Student: The target is ribosomal-protein-alanine N-acetyltransferase from Chloroflexota.

Target sequence: MRVQDIPEVLEIERACFSMPWSSHAYRYEIEENTLSWYVVARPAPAPTARGVLGKIKRLSPSAPPRTPIIGYGGFWLMVDEAHISTLAVAPPYRRRGVGELLLLTMIEEARRRGAATVTLEVRVSNLPAQRLYEKYGFTIQGRRVRYYSDNGEDAYIMTTPPLRSASYRETLAALKARLYERLSAEKPPSGT

Starting minibinder: RRVIARFPNAQPAKLYLRRLARVLGRAPERIGPDTLRLRVDSGIYVTEQDGDFWVVVYYDYNDQ

Computed backbone of the complex, before any changes:
């Protein structure tokens, strides 16, 4: 995520959250907070959203049209644990693997930065998000009473197994392979 | 006085201090709705508001 991405990110954030961050807060997070890391997802005209390797340097279109941001995420490295600060997908692009791709990317980066685990809060009512986190090995470790100020809803605290364990790394590699297979099979724009 | 971490609101500052306490095998003290304190042998860590930000700050006992 770059400072020039902030206007697009804030549009998605206002659609997804009742208490959006300010542009000033995002600018601080991107430019000055050494504990934070943020990523955006864009649809590609070729095989990948942002954050998947670009494998070909052969063609460098001099000015390709910039595709819109369709999701974003970030985390704070809290001592030895990466805490997901945000994860959002623009409503028209939900259920297409974008949220999963962002989550996977953040887990891999957290491991690269030396985090032992990844943790987050999720609404107790948000079953789709909880299922995604369970798929990625998160388990409920606790509950924060009245965590969400808009309606007083509780949050589950969900945390991964140790990121460096061989079994988790194998699980993650398998999930990654399935996700990329699904993303490459996503229907073409003329999908009928 | 040393700022250890800075966040855009109180909640991540509290999360940072809770995680630090757990890593050190200690219990934090809640001294206000957004204020935690963690005592260690050399000093204290505390969450504080700093303008529009919230910080985790370390105060050394010998820094008087």
């Amino acid at each position: 995520m770059r400072v020039q991405d902030i206007p697009e990110v804030l549009e998605i954030e206002r659609a997804c959250f009742s208490m959006p961050w300010s542009s000033h807060a995002y600018r601080y997070e991107i430019e000055e907070n050494t504990l934070s890391w943020y990523v955006v997802a864009r649809p590609a005209p070729a095989p990948t959203a942002r954050g998947v390797l670009g494998k070909i340097k052969r063609l460098s279109p001099s000015a390709p049209p910039r595709t819109p941001i369709i999701g974003y995420g970030g985390f704070w490295l809290m001592v030895d644990e990466a805490h997901i600060s945000t994860l959002a997908v623009a409503p028209p692009y939900r259920r297409r693997g974008v949220g999963e791709l962002l989550l996977l990317t953040m887990i891999e980066e957290a491991r690269r930065r030396g985090a032992a685990t990844v943790t987050l809060e999720v609404r107790v009512s948000n079953l789709p998000a909880q299922r995604l986190y369970e798929k990625y090995g998160f388990t409920i470790q606790g509950r924060r009473v009245r965590y969400y100020s808009d309606n007083g809803e509780d949050a589950y605290i969900m945390t991964t197994p140790p990121l460096r364990s061989a079994s988790y790394r194998e699980t993650l590699a398998a999930l990654k392979a399935r996700l990329y297979e699904r993303l490459s099979a996503e229907k073409p724009p003329s999908g009928t | 006085r040393r700022v250890i971490a800075r966040f855009p609101n109180a909640q991540p500052a509290k999360l940072y201090l809770r995680r630090l306490a757990r890593v050190l095998g200690r219990a934090p003290e809640r001294i206000g709705p957004d204020t935690l304190r963690l005592r260690v042998d050399s000093g204290i860590y505390v969450t504080e508001q700093d303008g529009d930000f919230w910080v985790v700050v370390y105060y050394d006992y010998n820094d008087q």

Tutor: All the structures and binding effects we discuss are predicted by computation rather than measured in a laboratory.

Student: The first step is F7V+Q11R+P12R+L20E. In the starting binder, Phe7 rests on the target's Trp76 and Met78, Gln11 hydrogen-bonds to its Tyr147, Pro12 meets its Trp76, and Leu20 its Val79. Would this variant bind less well than the starting design, our reference?

Tutor: Yes, far less well in the prediction, so the reference stays. The variant has no reliable placement on the target. Shrinking one nonpolar side chain and replacing two others with charges may spoil the packing, but no single mutation can be blamed.

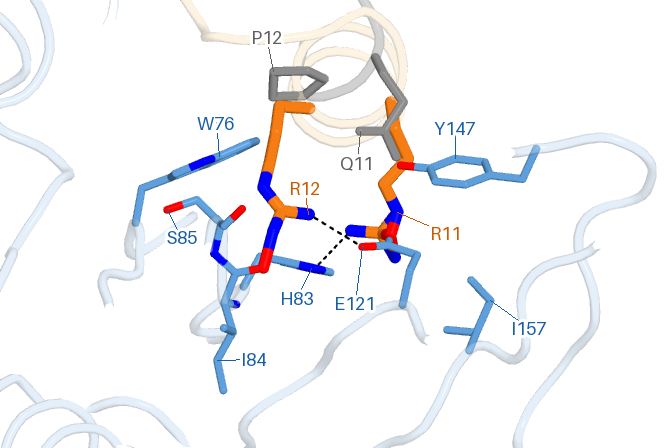
Binder mutations P12R and Q11R, with old side chains in gray and new ones in orange, near target residues in blue, including Trp76, His83 and Tyr147. Only one of the repeated predictions is pictured each time, with dashes for its possible hydrogen bonds; the text counts only contacts that most of the models share.

Student: P12W changes only the proline in the binder's first helix that lies against target Trp76. Does the binder become less sticky?

Tutor: Yes, it is predicted to be less sticky, and we keep Pro12. The modelled complex is too uncertain to show new contacts. Tryptophan is much bulkier than proline and may not fit beside the target's own tryptophan.

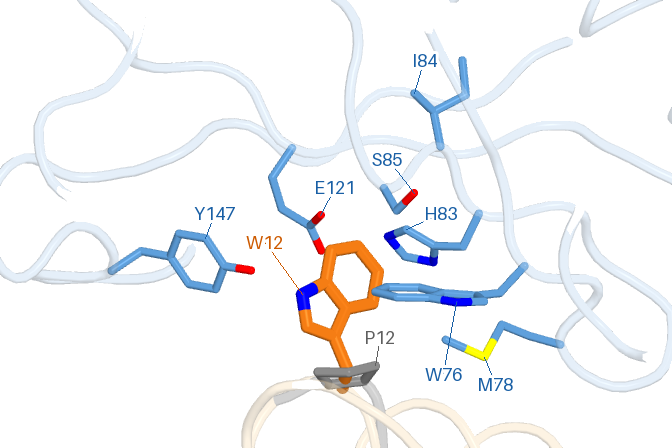
Binder mutation P12W, shown with target residues including Trp76, Met78 and His83.

Student: L20F replaces the helix leucine that touches target Val79. Do you estimate that it improves, impairs or maintains binding?

Tutor: The prediction is that it likely impairs binding, so Leu20 stays. Where this variant sits is unclear. Both side chains are hydrophobic, which suggests that size or shape matters here, with a branched leucine fitting more easily than a flat ring.

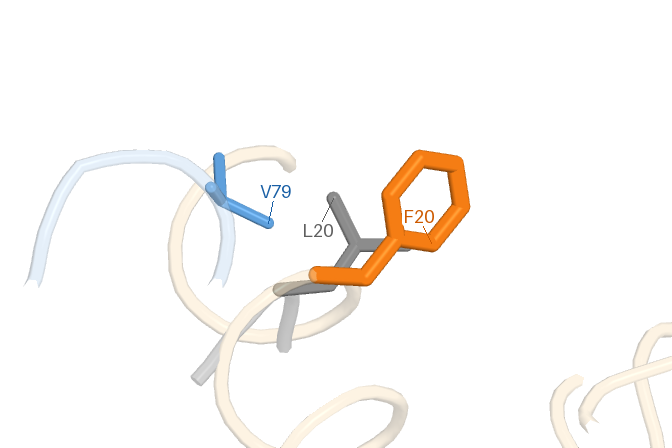
Binder mutation L20F beside target Val79.

Student: Arg18, on the same binder helix, lies near the target's Arg144. After R18E, does binding go down?

Tutor: No, predicted binding goes up, and this variant becomes the reference. The new Glu18 forms a salt bridge with target Arg144. The likely reason for the gain is that repulsion between two positive charges gives way to attraction between opposite ones.

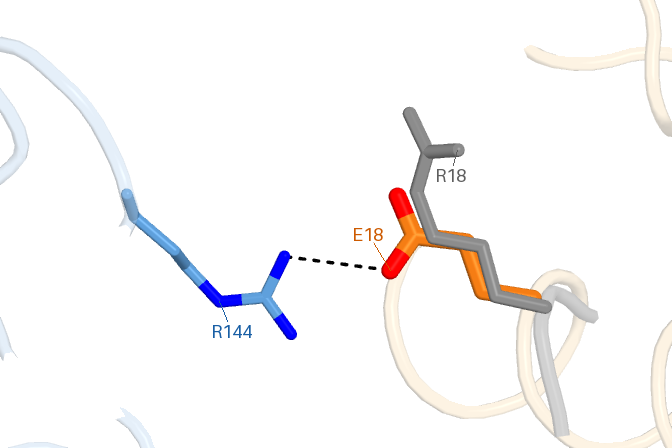
Binder mutation R18E beside target Arg144.

Student: Next is F7M+N9R+L15M+R19I. Binder Phe7 contacts target Trp76 and Met78, loop residue Asn9 grazes target Trp21, and Leu15 meets target His83. Binder Arg19 lies against the target's Met78, Val79 and Glu81, with salt bridges to its Asp80 and Glu81. Would this variant bind less well than the reference?

Tutor: Yes, it is expected to bind less well, and none of it is kept. Met7 and Ile19 preserve the packing partners, Arg9 brushes target Met19 and Trp21, and Met15 adds target Met78 and Arg144. Position 19 loses its salt bridges and binder Pro8 leaves target Glu29, although binder Arg22 now pairs with target Glu81. These mixed changes do not single out a cause.

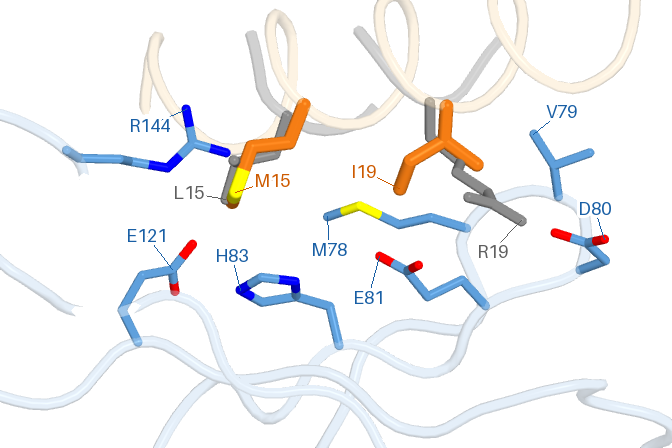
Binder mutations R19I and L15M, shown with target residues including Met78, Asp80, Glu81 and His83.

Student: F7Y adds a hydroxyl to the ring on the binder's first strand that sits against target Trp76 and Met78. Is the binder less sticky?

Tutor: Yes, less sticky by prediction, so Phe7 remains. Tyr7 still touches target Trp76 but loses Met78. Binder Leu15 gains that methionine, while binder Pro8 and Tyr16 lose target Glu29 and Leu35, respectively. A polar hydroxyl may sit poorly in this greasy patch and shift the surrounding packing.

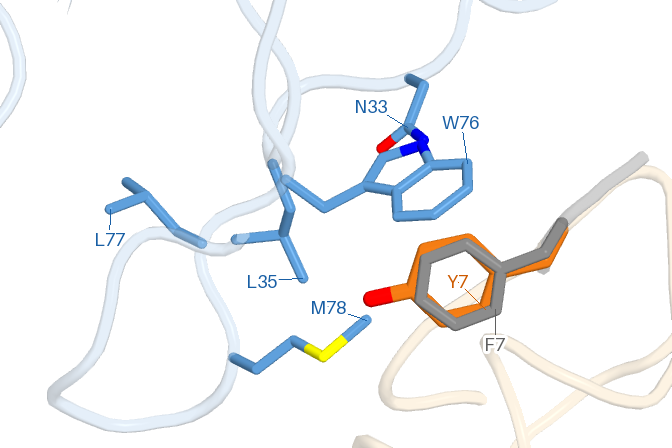
Binder mutation F7Y, shown with target residues including Leu35, Trp76 and Met78.

Student: R19P removes the helix arginine that pairs with target Asp80 and Glu81 and leans on target Met78, Val79 and Glu81. Does it improve, impair or maintain binding?

Tutor: It is predicted to improve binding, and Pro19 joins Glu18 in the reference. Proline keeps the packing partners without the salt bridges. Meanwhile, binder Arg22 pairs with target Asp80, Leu15 reaches target Met78, and Pro8 reaches target Tyr28. Proline often disrupts helices, so this is surprising, but a small resettling of the interface may outweigh the cost.

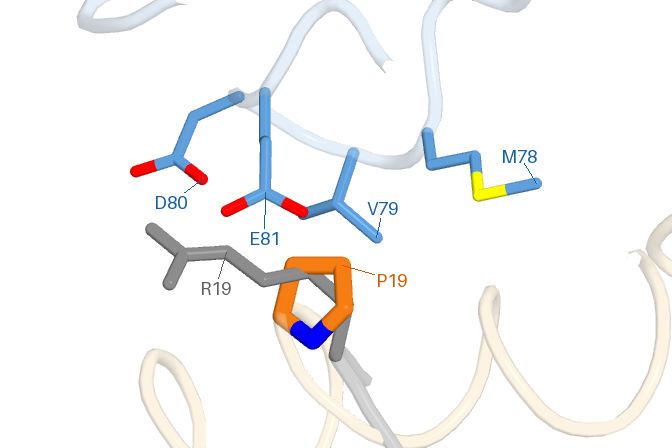
Binder mutation R19P beside target Met78, Val79, Asp80 and Glu81.

Student: Binder Glu18 has its salt bridge to target Arg144. With E18K, does binding drop?

Tutor: Yes, computed binding drops sharply, and Glu18 is retained. No dependable bound arrangement emerges. Lysine presumably restores the repulsion that arginine had, which fits both positive residues faring worse than glutamate here.

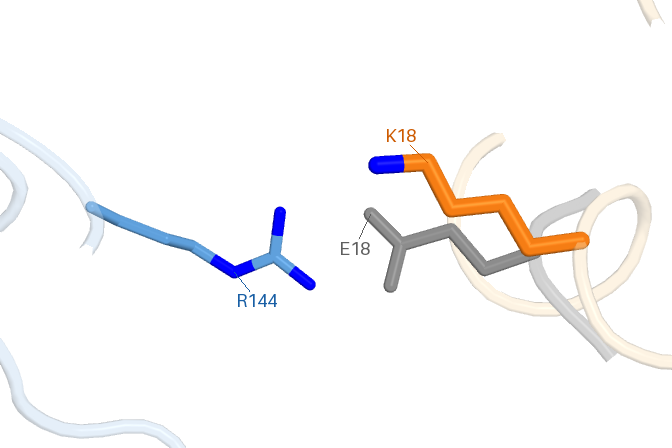
Binder mutation E18K beside target Arg144.

Student: Now consider A5I+F7E+L20Y+F53W. On the binder's strands, Ala5 just reaches target Leu35, Phe7 covers target Leu35, Trp76 and Met78, and Phe53 meets target Tyr28. On its helix, Leu20 touches target Val79. Would this variant bind less well?

Tutor: Yes, it is predicted to bind far less well, and the reference is unchanged. Its contacts cannot be trusted. Placing a charge on the nonpolar patch at binder position 7 is a plausible cause, but the three enlarged side chains could also contribute.

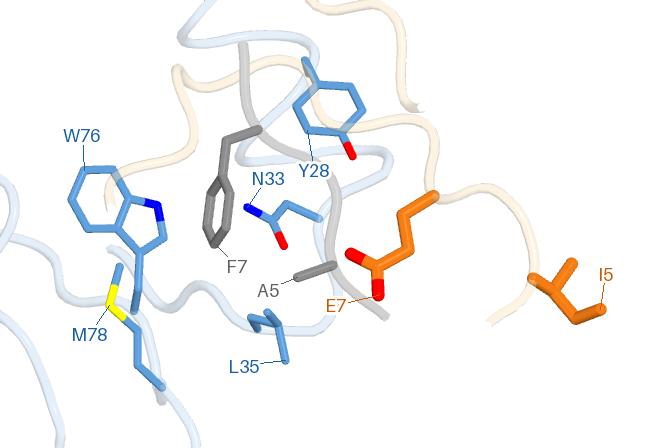
Binder mutations F7E and A5I, with the variant laid onto the earlier design's pose, near target residues including Leu35, Trp76 and Met78.

Student: P12M puts a flexible side chain in place of the proline against target Trp76. Does the binder lose stickiness?

Tutor: Yes, the predicted loss is large, so Pro12 stays. The variant finds no convincing position on the target. Since both methionine and tryptophan do worse, this spot seems to need proline's compact size or its backbone constraint.

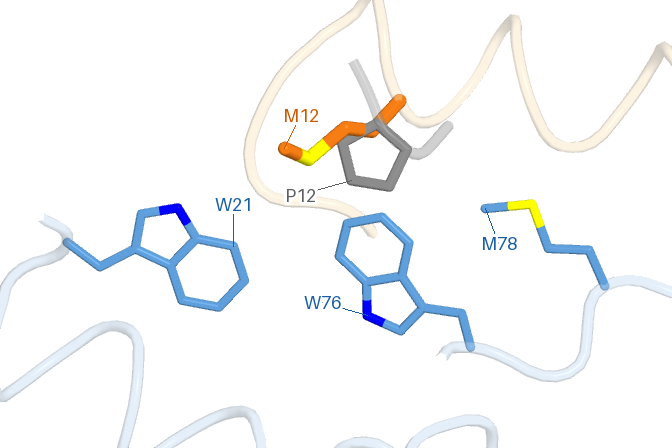
Binder mutation P12M beside target Trp21, Trp76 and Met78.

Student: Leu15, in the binder's helix, now rests on target Met78 and His83. What is your estimate for L15E: improved, impaired or maintained binding?

Tutor: It is expected to be impaired, and severely, so we keep Leu15. There is no trustworthy complex to inspect, but burying a carboxylate where leucine sat would probably be costly, because it must give up its surrounding water.

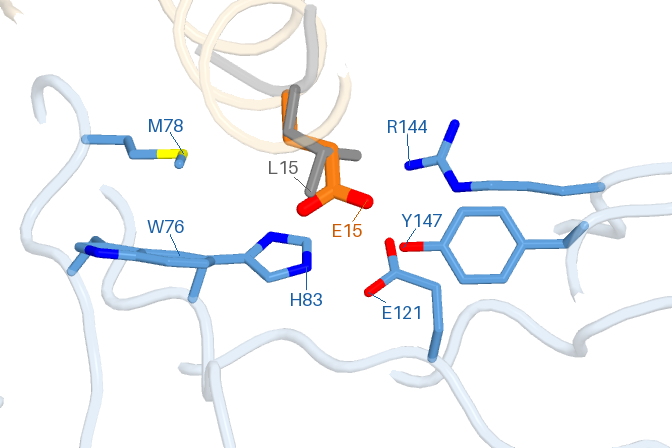
Binder mutation L15E, with the variant laid onto the earlier design's pose, near target residues including Met78, His83 and Glu121.

Student: L15Q swaps that same leucine, against target Met78 and His83, for an uncharged amide. Does binding go down?

Tutor: Yes, predicted binding falls steeply, and Leu15 again stays. The binder's placement is uncertain here too. Charge alone therefore seems not to explain the previous step, and the position probably needs a nonpolar side chain.

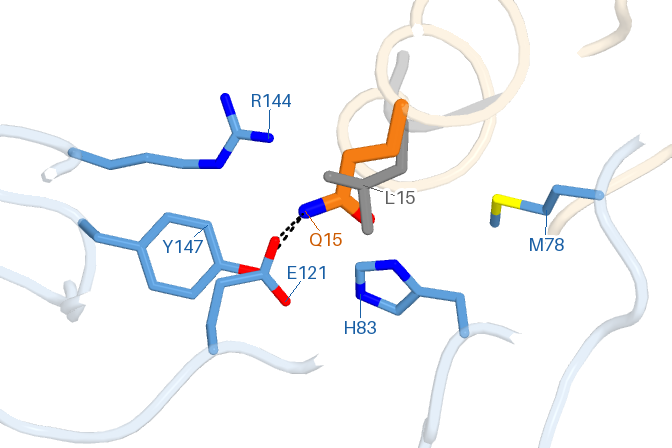
Binder mutation L15Q, shown with target residues including Met78, His83 and Arg144.

Student: P8F changes a binder loop proline that contacts the target's Ala25, Tyr28 and Glu29. Would the variant bind less well than the reference?

Tutor: No, it is predicted to bind better and becomes the new reference. Of those partners, Phe8 keeps only Ala25, so the contacts do not explain the gain. Removing proline might let the loop settle more comfortably.

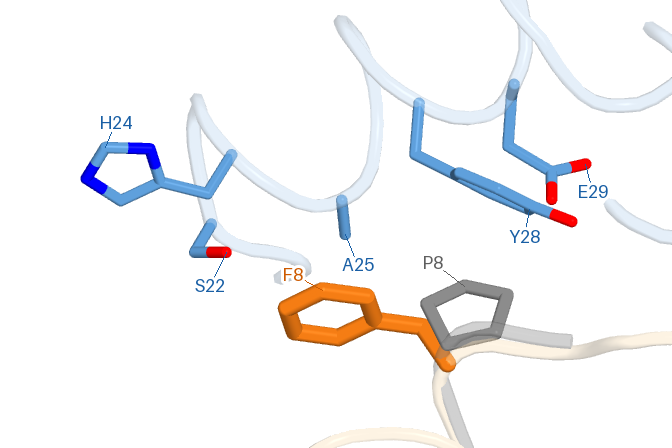
Binder mutation P8F, shown with target residues including Ala25, Tyr28 and Glu29.

Student: With F8Y, that ring on target Ala25 gains a hydroxyl. Does the binder become less sticky?

Tutor: No, it is modelled as about equally sticky, and the reference keeps Phe8. Tyr8 touches target His24 as well as Ala25, without a clear benefit. This loop position apparently tolerates a hydroxyl better than binder position 7 does.

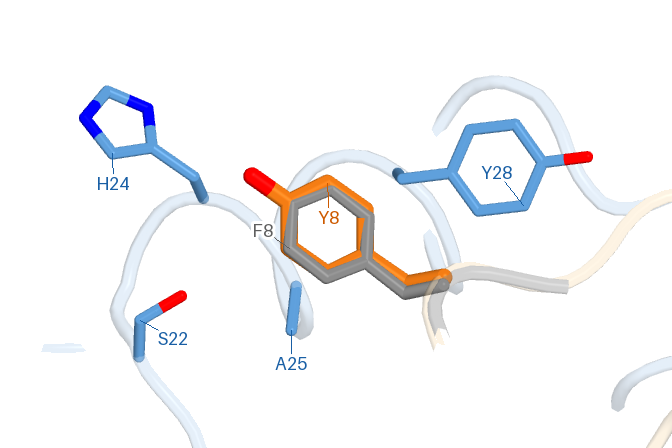
Binder mutation F8Y beside target Ser22, His24, Ala25 and Tyr28.

Student: Gln11, in the binder's helix, currently lies against target Tyr147. Does Q11R alone improve, impair or maintain binding?

Tutor: By prediction it likely maintains binding, so Gln11 stays. Arg11 keeps the contact and adds a hydrogen bond to the backbone of target Tyr147, which may merely replace one with water. This hints that the other mutations drove the loss in the first step, though the reference has changed since then.

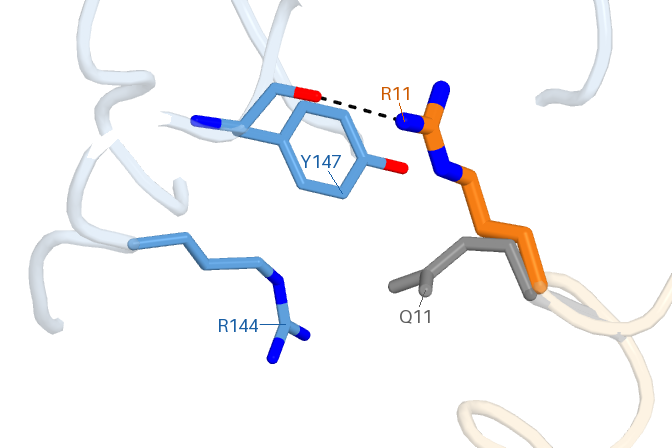
Binder mutation Q11R beside target Arg144 and Tyr147.

Student: What about N9Y+K14M+P19R+V57A? Binder Asn9 skims target Trp21, and Pro19 sits on target Met78, Val79 and Glu81. The binder's helix residue Lys14 and strand residue Val57 make no lasting contact with the target. Does binding go down?

Tutor: No, predicted binding rises, and this becomes the reference. Tyr9 lies against target Trp21 and Ala25 and hydrogen-bonds to the backbone of target Ser22. Arg19 keeps the packing and restores the salt bridges to target Asp80 and Glu81, while Met14 and Ala57 still have no steady partner.

Elsewhere, binder Phe8 gains target Tyr28 and Gln11 hydrogen-bonds to target Tyr147, but binder Leu15, Arg22 and Val23 lose target Met78, Asp80 and Val79, respectively. Tyr9 is a tempting explanation, especially as proline earlier outdid arginine at position 19, but no variant isolates it.

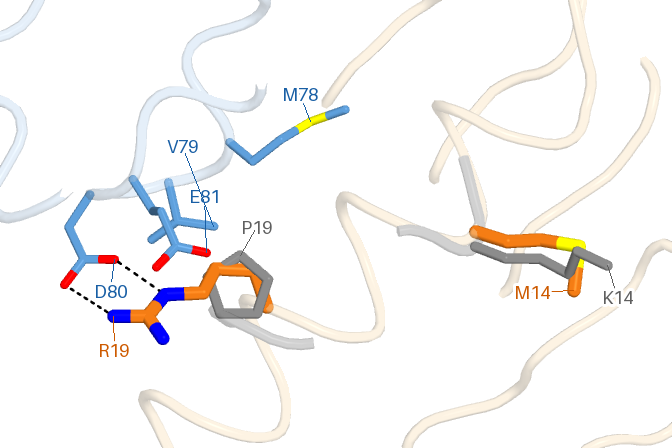
Binder mutations P19R and K14M, shown with target Met78, Val79, Asp80 and Glu81.

Student: Which design is best overall?

Tutor: That latest reference, which carries P8F+N9Y+K14M+R18E+V57A relative to the start. It is predicted to bind far better than the starting design, and its interface is modelled with confidence.

Final sequence: RRVIARFFYAQPAMLYLERLARVLGRAPERIGPDTLRLRVDSGIYVTEQDGDFWVVAYYDYNDQ

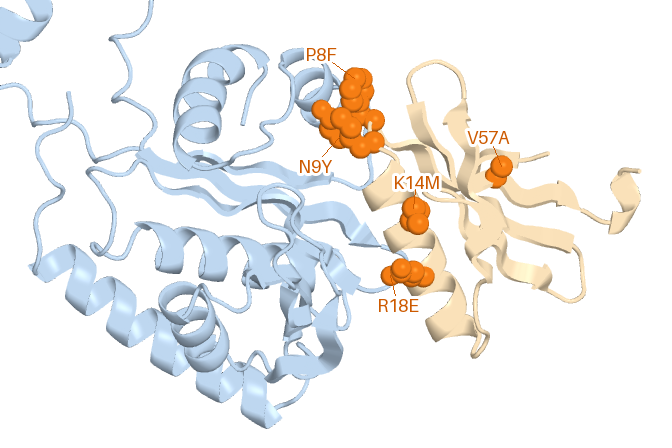
The whole final complex, with the target in pale blue, the binder in pale orange and the side chains that differ from the start as orange spheres.

Student: So what does this target want from a binder?

Tutor: The predictions favor a closely fitted nonpolar center: binder Phe7 on target Leu35, Trp76 and Met78, compact Pro12 on target Trp76, Leu15 on target His83, and Leu20 on target Val79. Binder Tyr16 also covers this patch, though it is never varied.

Around that center, they favor a negative charge at binder position 18, facing target Arg144, and aromatic rings at position 8 and possibly 9, near target Ala25. Binder position 11 accepts glutamine or arginine, and position 19 can carry proline or arginine.

They disfavor a positive charge at binder position 18, polar groups at 7 or 15, larger side chains at 12, and an aromatic ring at 20.